# Two Helices on a Mixed Surface: A Minibinder Against a DUF469 Family Protein

## The site and the starting design

The target was a DUF469 family protein from Pseudomonadota, and the chain shown may be one domain of it. The binder was a minibinder of 76 residues. Every structure and every binding effect described here was computed; none was measured.

Target sequence: MLKPVSKPRSRRLRKKLHIDEFQQLGFRIEFKLRPGMTDAQEDNFWDEFILEAIEANQLLFAGSETGFVVPMGSVSATPEHQQRVQTWLKARLEVFSVNIGPLMDAWYPESL

Starting design: MAKKKWEEMSLLERYRKMQLQQRKNKEPSEEEILFYAKVLKKAKQLIENDEEKAEEALDAYAEGGAEAAEEYLEEQ

Predicted structure:
């Protein structure tokens, strides 16, 4: 999906499209869970991740061990959000590795 | 209690089930992940602002997955 080309647009449309002053940044994450977890252990991990690392910080997460984080509302993600999510994951015994990606446009990601 | 029928779930419970079901795609592309994030965000915003439309979007997800939910959300 390509970012709409720049041209004169009303404020209402710019807000609806999340462009210009309404751009919102998020970030990718990648982590690996240790093998051998039961379904109940995995469900508990994911519940705690979503509640404690994501929603407690006013964030939203989509994906699995490869996923994307973006704040609720209209604000952009910050380095503090990246740090809090990374710190939570690195403190977990279930998590073998963690990679936090750079801040990027959550609505119109650039092809790299 | 964790094993409710869809129609017995609150809107937030339906949202959480939608959020967790994407775990079935173990190696999603960047495009898929961002698409899921967009759908989840719009759905959660509707839960806060218009519960009737939120229910319709979540029911579209249950019937046709994230694509059906996004299609509904774009029409609103």
């Amino acid at each position: 999906m390509l970012k709409p080309v720049s041209k004169p647009r009303s404020r209402r449309l710019r807000k609806k499209l999340h462009i210009d002053e309404f751009q919102q940044l998020g970030f990718r994450i990648e982590f690996k869970l240790r093998p051998g977890m039961t379904d109940a252990q995995e469900d508990n991990f994911w519940d705690e991740f979503i509640l404690e690392a994501i929603e407690a910080n006013q964030l939203l997460f989509a994906g699995s061990e490869t996923g994307f984080v973006v704040p609720m509302g209209s604000v952009s993600a910050t380095p503090e959000h990246q740090q809090r999510v990374q710190t939570w994951l690195k403190a977990r015994l279930e998590v073998f590795s963690v990679n936090i990606g750079p801040l990027m446009d959550a609505w119109y990601p650039e092809s790299l | 209690m964790a094993k409710k029928k869809w129609e017995e779930m609150s809107l937030l419970e339906r949202y959480r089930k939608m959020q967790l079901q994407q775990r079935k795609n173990k190696e999603p592309s960047e495009e898929e992940i961002l698409f899921y994030a967009k759908v989840l965000k719009k759905a959660k915003q509707l839960i806060e602002n218009d519960e009737e439309k939120a229910e319709e979007a979540l029911d579209a997800y249950a019937e046709g997955g994230a694509e059906a939910a996004e299609e509904y959300l774009e029409e609103q």

The site on the target had three parts. One was a helix presenting Trp46, Ile50 and Leu51 among acidic residues such as Asp43, Asp47 and Glu55. Beside it ran strands carrying Leu60, Ala62 and Phe68, with Arg28 nearby. Around these lay loops containing Gln24, Gly63, Met72 and Trp107, with Pro109 just beyond.

The binder met this surface with two helices. On helix 1, Arg16 formed a salt bridge with target Glu55, while Gln19 and Arg23 lay against Ile50 and Trp46. On helix 2, Ile33, Leu34 and Leu40 covered nonpolar parts of the strands, and Lys38, Lys41 and Lys42 gathered around Trp107. Each new design changed one or two binder residues in the best design so far, and its mutations were carried forward only if it was predicted to bind better.

## Where the helices meet the strands

The first mutation was Tyr15→Phe, in helix 1. Tyr15 had only grazed the target's Leu60. The change was predicted to strengthen binding, by a plain margin, and it was carried forward. Phe15 now rested firmly against Leu60, and Arg16 and Leu20 reached more of the target helix, although Leu40 let go of Leu60. Losing a hydroxyl probably suited a purely nonpolar neighbor.

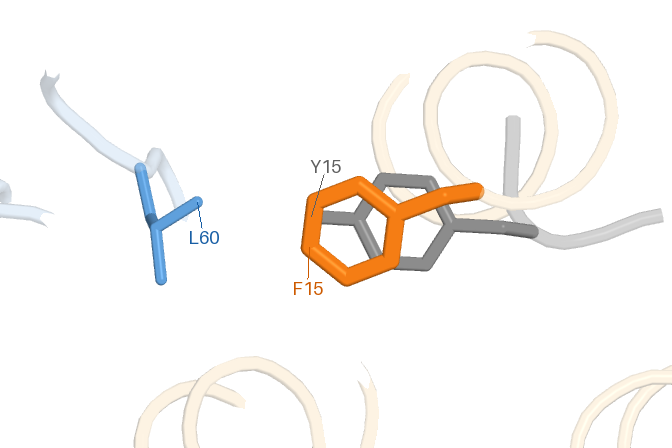
Tyr15→Phe beside target Leu60, with the old side chain in gray, the new one in orange and the target residue in blue. In every panel, a dashed line is a polar contact in that particular model; only those that persist from model to model count as bonds in the text.

The next design combined Leu34→Phe and Lys44→Ala, both in helix 2. Leu34 had touched Phe68 and Pro109, and Lys44 had lain against Leu60 and Met72. The pair outperformed the best design so far in silico, again plainly, and both mutations were kept. Phe34 held Phe68 and Pro109 and added Arg28 and Met104, whereas Ala44 kept only faint contact. The larger aromatic ring likely filled this pocket better, but the pair alone could not divide the credit.

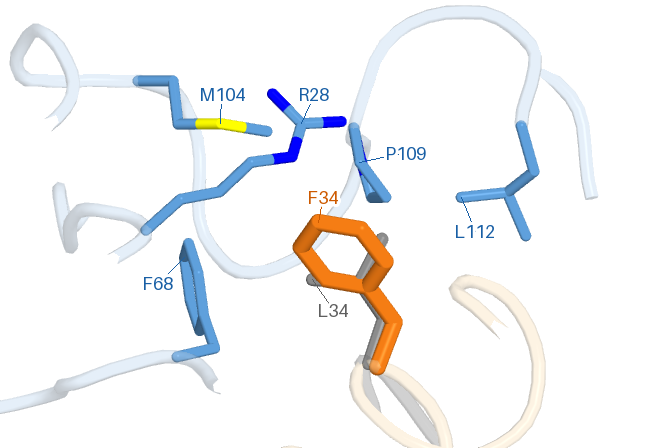
Leu34→Phe among target residues Arg28, Phe68, Met104, Pro109 and Leu112.

Gln22→Glu and Glu31→Met came next. Gln22, in helix 1, brushed Phe61, Ala62 and Gly63; Glu31, in helix 2, had no steady contact with the target. Predicted binding was about the same, so neither mutation was adopted. Glu22 kept only a light touch on Gly63, and Met31 still faced no partner. With so little contact before or after, there was perhaps little to gain or lose.

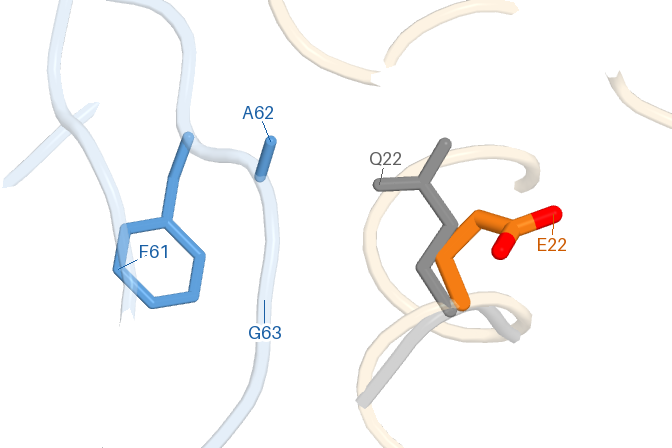
Gln22→Glu near target residues Phe61, Ala62 and Gly63.

## The Phe68–Pro109 patch and the outer face of helix 1

Phe34→Ala was then paired with Tyr36→Trp. Phe34 spanned Arg28, Phe68, Met104 and Pro109, while Tyr36, also in helix 2, just met Ala62. The design was predicted to weaken binding greatly, and the best design so far stood. Ala34 retained only Pro109. Trp36 found Gly63 and Ala37 moved onto Phe68, but the hydrogen bond from Lys38 to the backbone of Trp107 was lost. The small alanine probably left much of the patch uncovered, though the tryptophan may also have contributed.

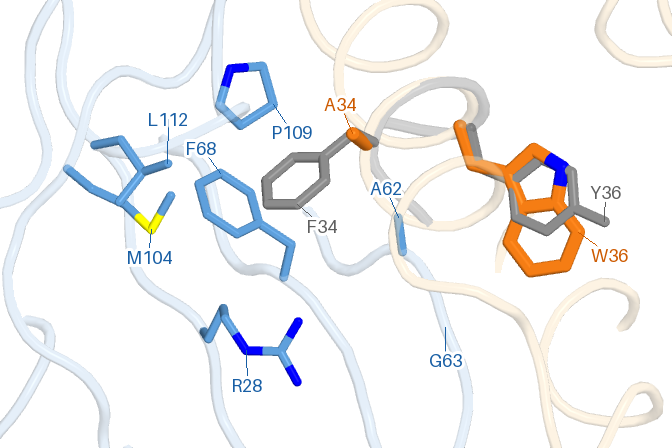
Phe34→Ala and Tyr36→Trp, with target residues including Arg28, Gly63, Phe68, Met104 and Pro109.

A different pair followed: Phe34→Asp and Lys41→Ser. Lys41 was a busy residue, hydrogen-bonding to Gln24 and to the backbones of Pro71 and Gly73 while lying along Val70 and Trp107. This design, too, was expected to hurt binding badly, and it was set aside. Asp34 gained a salt bridge with target Arg28 but kept only Pro109 from the old nonpolar contacts. Ser41 still bonded to Gln24, and now to Trp107, but no longer reached Pro71 or Gly73. Both replacements were shorter, which may explain the lost reach; their separate costs remained unknown.

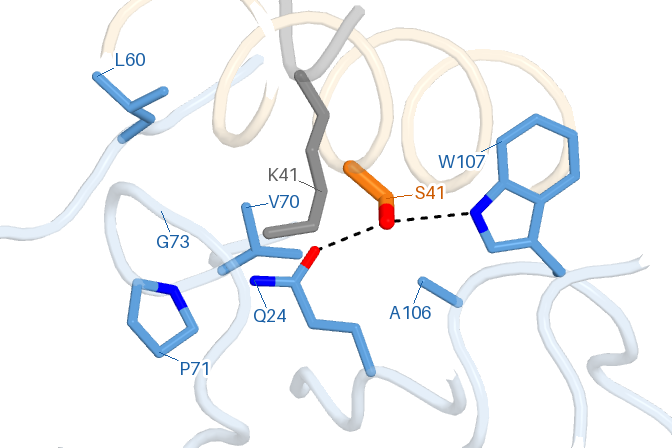
Lys41→Ser near target residues Gln24, Val70, Pro71, Gly73 and Trp107.

Arg14→Lys and Gln21→Asp both fell on helix 1, at positions with no steady contact with the target. Together they were predicted to strengthen binding by a large margin, and both were carried forward. Neither new side chain touched the target. Elsewhere, Gln22 now hydrogen-bonded to the backbone of Gly63, and the backbone of Asn25 took over a bond to Ser64 that the backbone of Arg23 had made. These modest shifts do not explain so large an effect, and the two mutations were never separated.

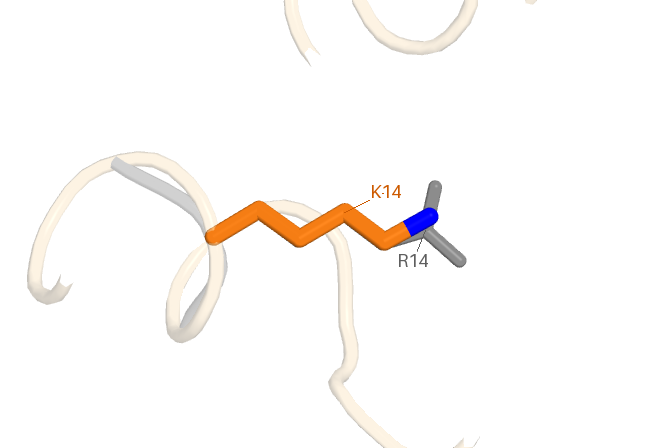
Arg14→Lys on helix 1, with no target residue close enough to be drawn.

Position 34 was changed again, in Phe34→Lys, along with Lys42→Asp. Phe34 still covered its four neighbors, and Lys42 leaned on Trp107. In silico the design matched the best design so far without beating it, so it was not adopted. Lys34 lay against Pro109 and Leu112, while Asp42 hardly met Trp107. Glu30 gave up its salt bridge with Arg28 for contacts with Ser111 and Leu112. Lysine's long chain may have preserved enough nonpolar contact where alanine and aspartate could not.

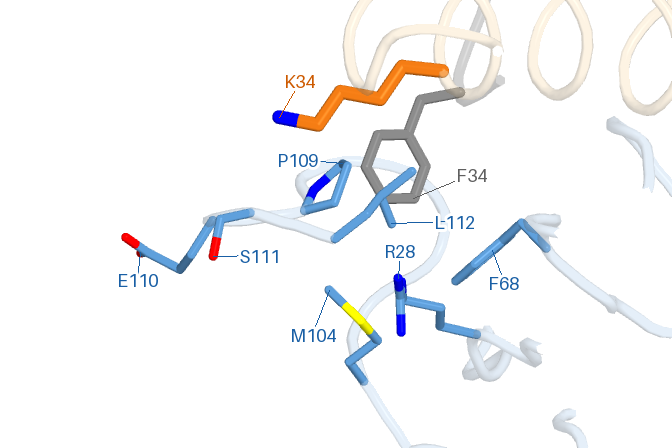
Phe34→Lys near target residues Arg28, Phe68, Met104, Pro109 and Leu112.

## The polar edge of helix 2

One design carried a single mutation, Ala44→Lys, restoring the starting residue. Ala44 made only slight contact with Leu60 and Met72. Predicted binding did not change appreciably, and alanine stayed. Lys44 settled against Met72, but Lys41 lost its hydrogen bonds to Gln24 and to the backbones of Pro71 and Gly73. One gain may have offset the other losses. The result also suggests that Phe34, rather than Ala44, drove the earlier improvement.

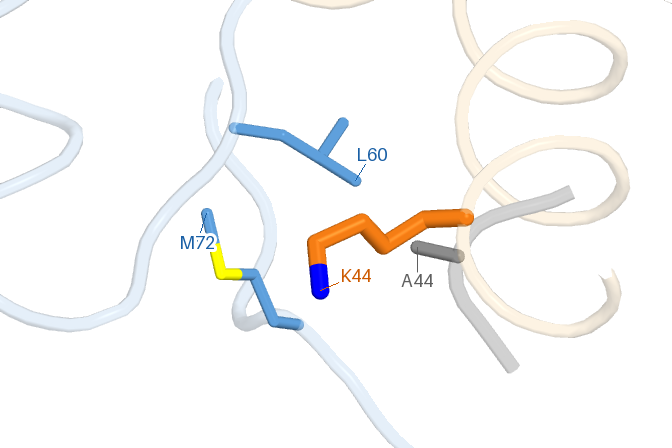
Ala44→Lys beside target residues Leu60 and Met72.

Glu30→Val and Lys42→Glu altered two charges on helix 2. Glu30 formed a salt bridge with target Arg28, and Lys42 lay against Trp107. The outcome was again about level with the best design so far, which remained in place. Neither Val30 nor Glu42 had a steady contact, and Lys38 lost its bond to the backbone of Trp107. Such exposed polar contacts may add little net binding, since charged groups must give up water to form them.

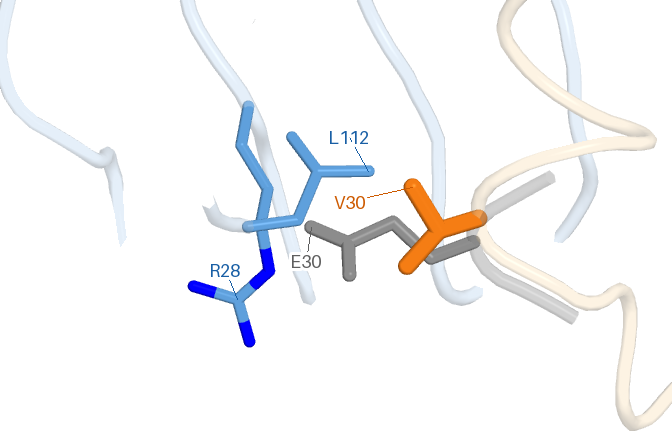
Glu30→Val near target residues Arg28 and Leu112.

## The Trp46–Ile50 ridge and helix 1

Leu20→Ser, in helix 1, was joined by Gln45→Ala, in helix 2. Leu20 nestled against target Trp46 and Ile50; Gln45 hydrogen-bonded to Gln24 and Ser74. The design underperformed by a wide margin in silico and was dropped. Neither new residue kept a steady contact, and the salt bridge between Arg23 and Asp43 was lost as well. A small polar serine was probably a poor match for the nonpolar ridge, but the loss of Gln45 could have mattered too.

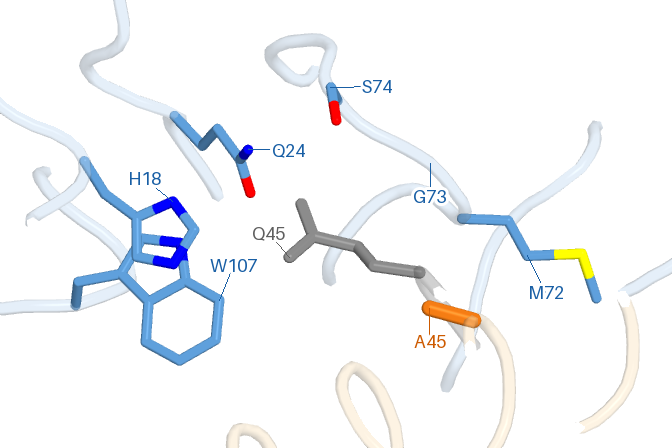
Gln45→Ala near target residues Gln24, Met72, Ser74 and Trp107.

Leu20 was changed once more, to Tyr, together with Met1→Arg. Met1, in the loop before helix 1, barely met Asp43, while Leu20 still sat on Trp46 and Ile50. This pair was predicted to weaken binding severely, so the best design so far was unchanged. Arg1 formed a salt bridge with target Asp47, yet Tyr20 only skimmed Asp43 and lost the ridge. The bulkier, more polar tyrosine likely fitted poorly in leucine's place, and the new salt bridge evidently did not make up the difference.

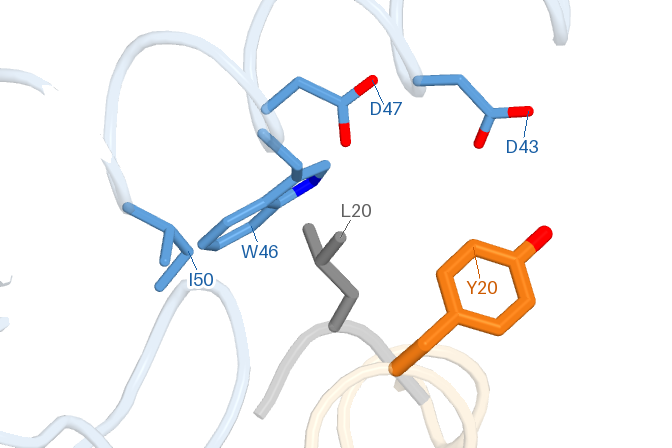
Leu20→Tyr near target residues Asp43, Trp46, Asp47 and Ile50.

Met1→Arg appeared again, this time with Arg23→Met. Arg23, in helix 1, paired with target Asp43 and lay across Trp46. Binding was expected to suffer heavily, and neither mutation was kept. Arg1 now only grazed Asn44, and Met23 turned to Gly63. Gln19 also left Ile50 and the backbone of Phe61. Methionine has no charge with which to answer Asp43, a likely part of the loss, although Arg1 was present in both failed pairs.

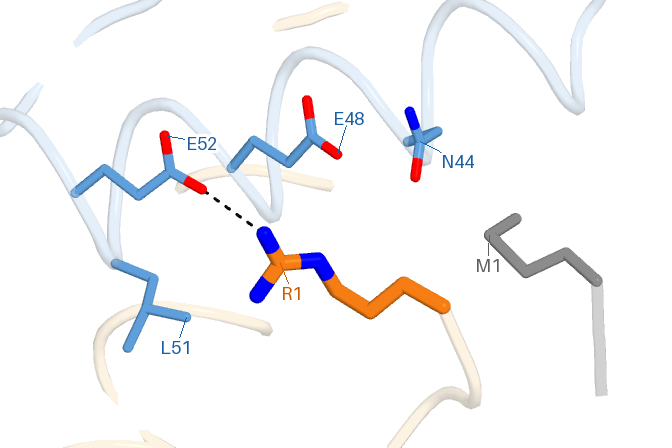
Met1→Arg, with the old binder laid onto the new pose, near target residues Asn44, Glu48, Leu51 and Glu52.

Gln19→Tyr and Gln22→Gly changed two neighbors on helix 1. Gln19 touched Ile50 and Leu60 and hydrogen-bonded to the backbone of Phe61; Gln22 bonded to the backbone of Gly63. In silico the result fell far below the best design so far, which was retained. Tyr19 shifted to Ala62 and Gly63, Gly22 touched nothing steadily, and Arg23 lost Asp43. Tyrosine's bulk may have pushed the helix off its earlier contacts, but glycine, which loosens helices, is an equally plausible cause.

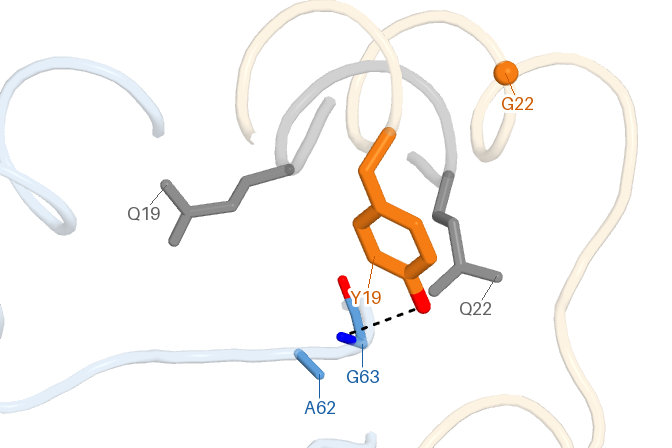
Gln19→Tyr and Gln22→Gly, with the old binder laid onto the new pose, near target residues Ala62 and Gly63.

## Both helices across the strands and Trp107

Gln19→Met and Leu40→Thr touched both helices. Gln19 held the contacts just described, and Leu40, in helix 2, rested on Ala62. Predicted binding was essentially unchanged, and neither mutation was carried forward. Met19 reached Glu55, Leu60 and Phe61, while Thr40 moved to Leu60. Met19 was flexible and nonpolar, so it could probably replace glutamine's hydrogen bond with nonpolar contact.

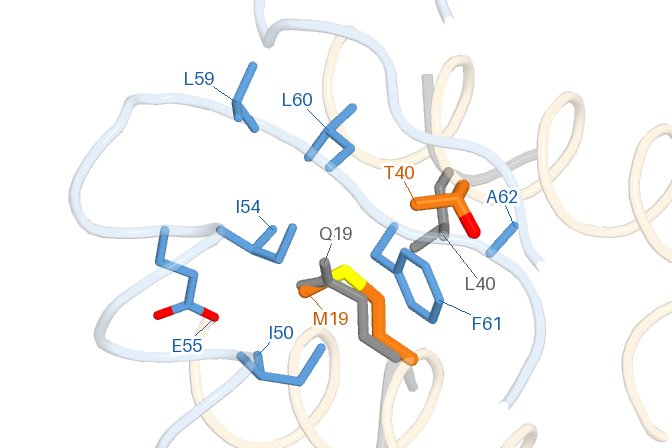
Gln19→Met and Leu40→Thr near target residues Ile50, Glu55, Leu60, Phe61 and Ala62.

Two tryptophans were then introduced, Arg23→Trp and Lys41→Trp. Arg23 still bridged to Asp43, and Lys41 still bound Gln24, the loop backbone and Trp107. The design was predicted to bind far more weakly, and it was rejected. Trp41 kept many of its neighbors and added Leu60 and Ala106, but Trp23 moved to Gly63 and the whole binder shifted on the target. As with methionine, an uncharged residue at 23 could not pair with Asp43; the share due to Trp41 is unclear.

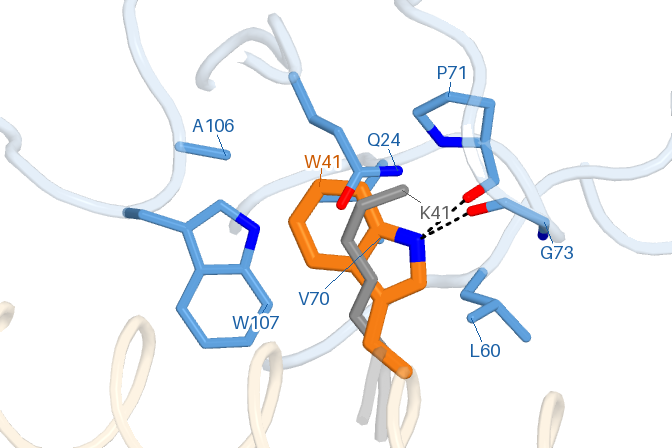
Lys41→Trp near target residues Gln24, Leu60, Val70, Pro71, Ala106 and Trp107.

Glu30→Val returned alongside Leu40→Lys. Glu30 held its salt bridge with Arg28, and Leu40 rested on Ala62. Together they were expected to hurt binding greatly, leaving the best design so far in place. Val30 only skimmed Arg28, Lys40 hydrogen-bonded to the backbone of Phe61, and Tyr36 lost Ala62. Since Glu30→Val had been tolerated in another pair, the charge placed at position 40, over a nonpolar surface, is the likelier problem.

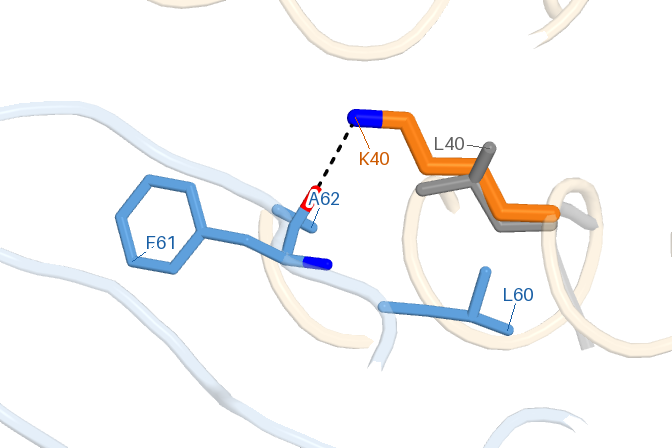
Leu40→Lys near target residues Leu60, Phe61 and Ala62.

The best design overall was therefore the one that added Arg14→Lys and Gln21→Asp to Tyr15→Phe, Leu34→Phe and Lys44→Ala. It was predicted to bind far more strongly than the starting design.

Final design: MAKKKWEEMSLLEKFRKMQLDQRKNKEPSEEEIFFYAKVLKKAAQLIENDEEKAEEALDAYAEGGAEAAEEYLEEQ

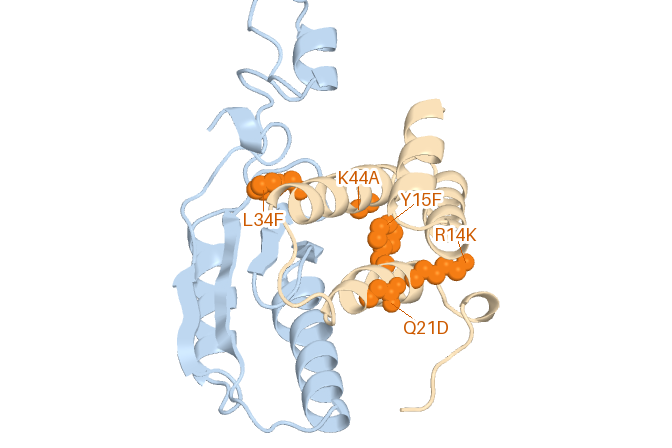
The whole final complex, with the target in pale blue, the binder in pale orange and the side chains that differ from the start as orange spheres.

## What this target wants from a binder

The predictions favor a nonpolar core with selected polar contacts around it. On helix 1, they favor phenylalanine at 15, against target Leu60, and leucine at 20, against Trp46 and Ile50; serine and tyrosine at 20 both appeared in much weaker designs. Arginine at 23 suits Asp43 and Trp46, and both uncharged replacements coincided with large losses. Position 19 seems to accept glutamine or methionine, while tyrosine there is suspect.

On helix 2, position 34 favors a side chain with reach. Phenylalanine is the preferred choice and lysine appeared tolerable, but alanine and aspartate are best avoided. Position 40 seems to accept leucine or threonine, with lysine a likely risk. Lysine at 41 is worth keeping for Gln24, the nearby loop backbone and Trp107, though its replacements were tested only beside other disruptive changes. Positions 30, 42 and 44 look more forgiving.

Two cautions remain. A new salt bridge, as at Asp34 or Arg1, did not rescue a design that had lost nonpolar contact. And the large predicted gain from Lys14 and Asp21, which touch nothing on the target, shows that visible contacts do not account for everything the predictions reward.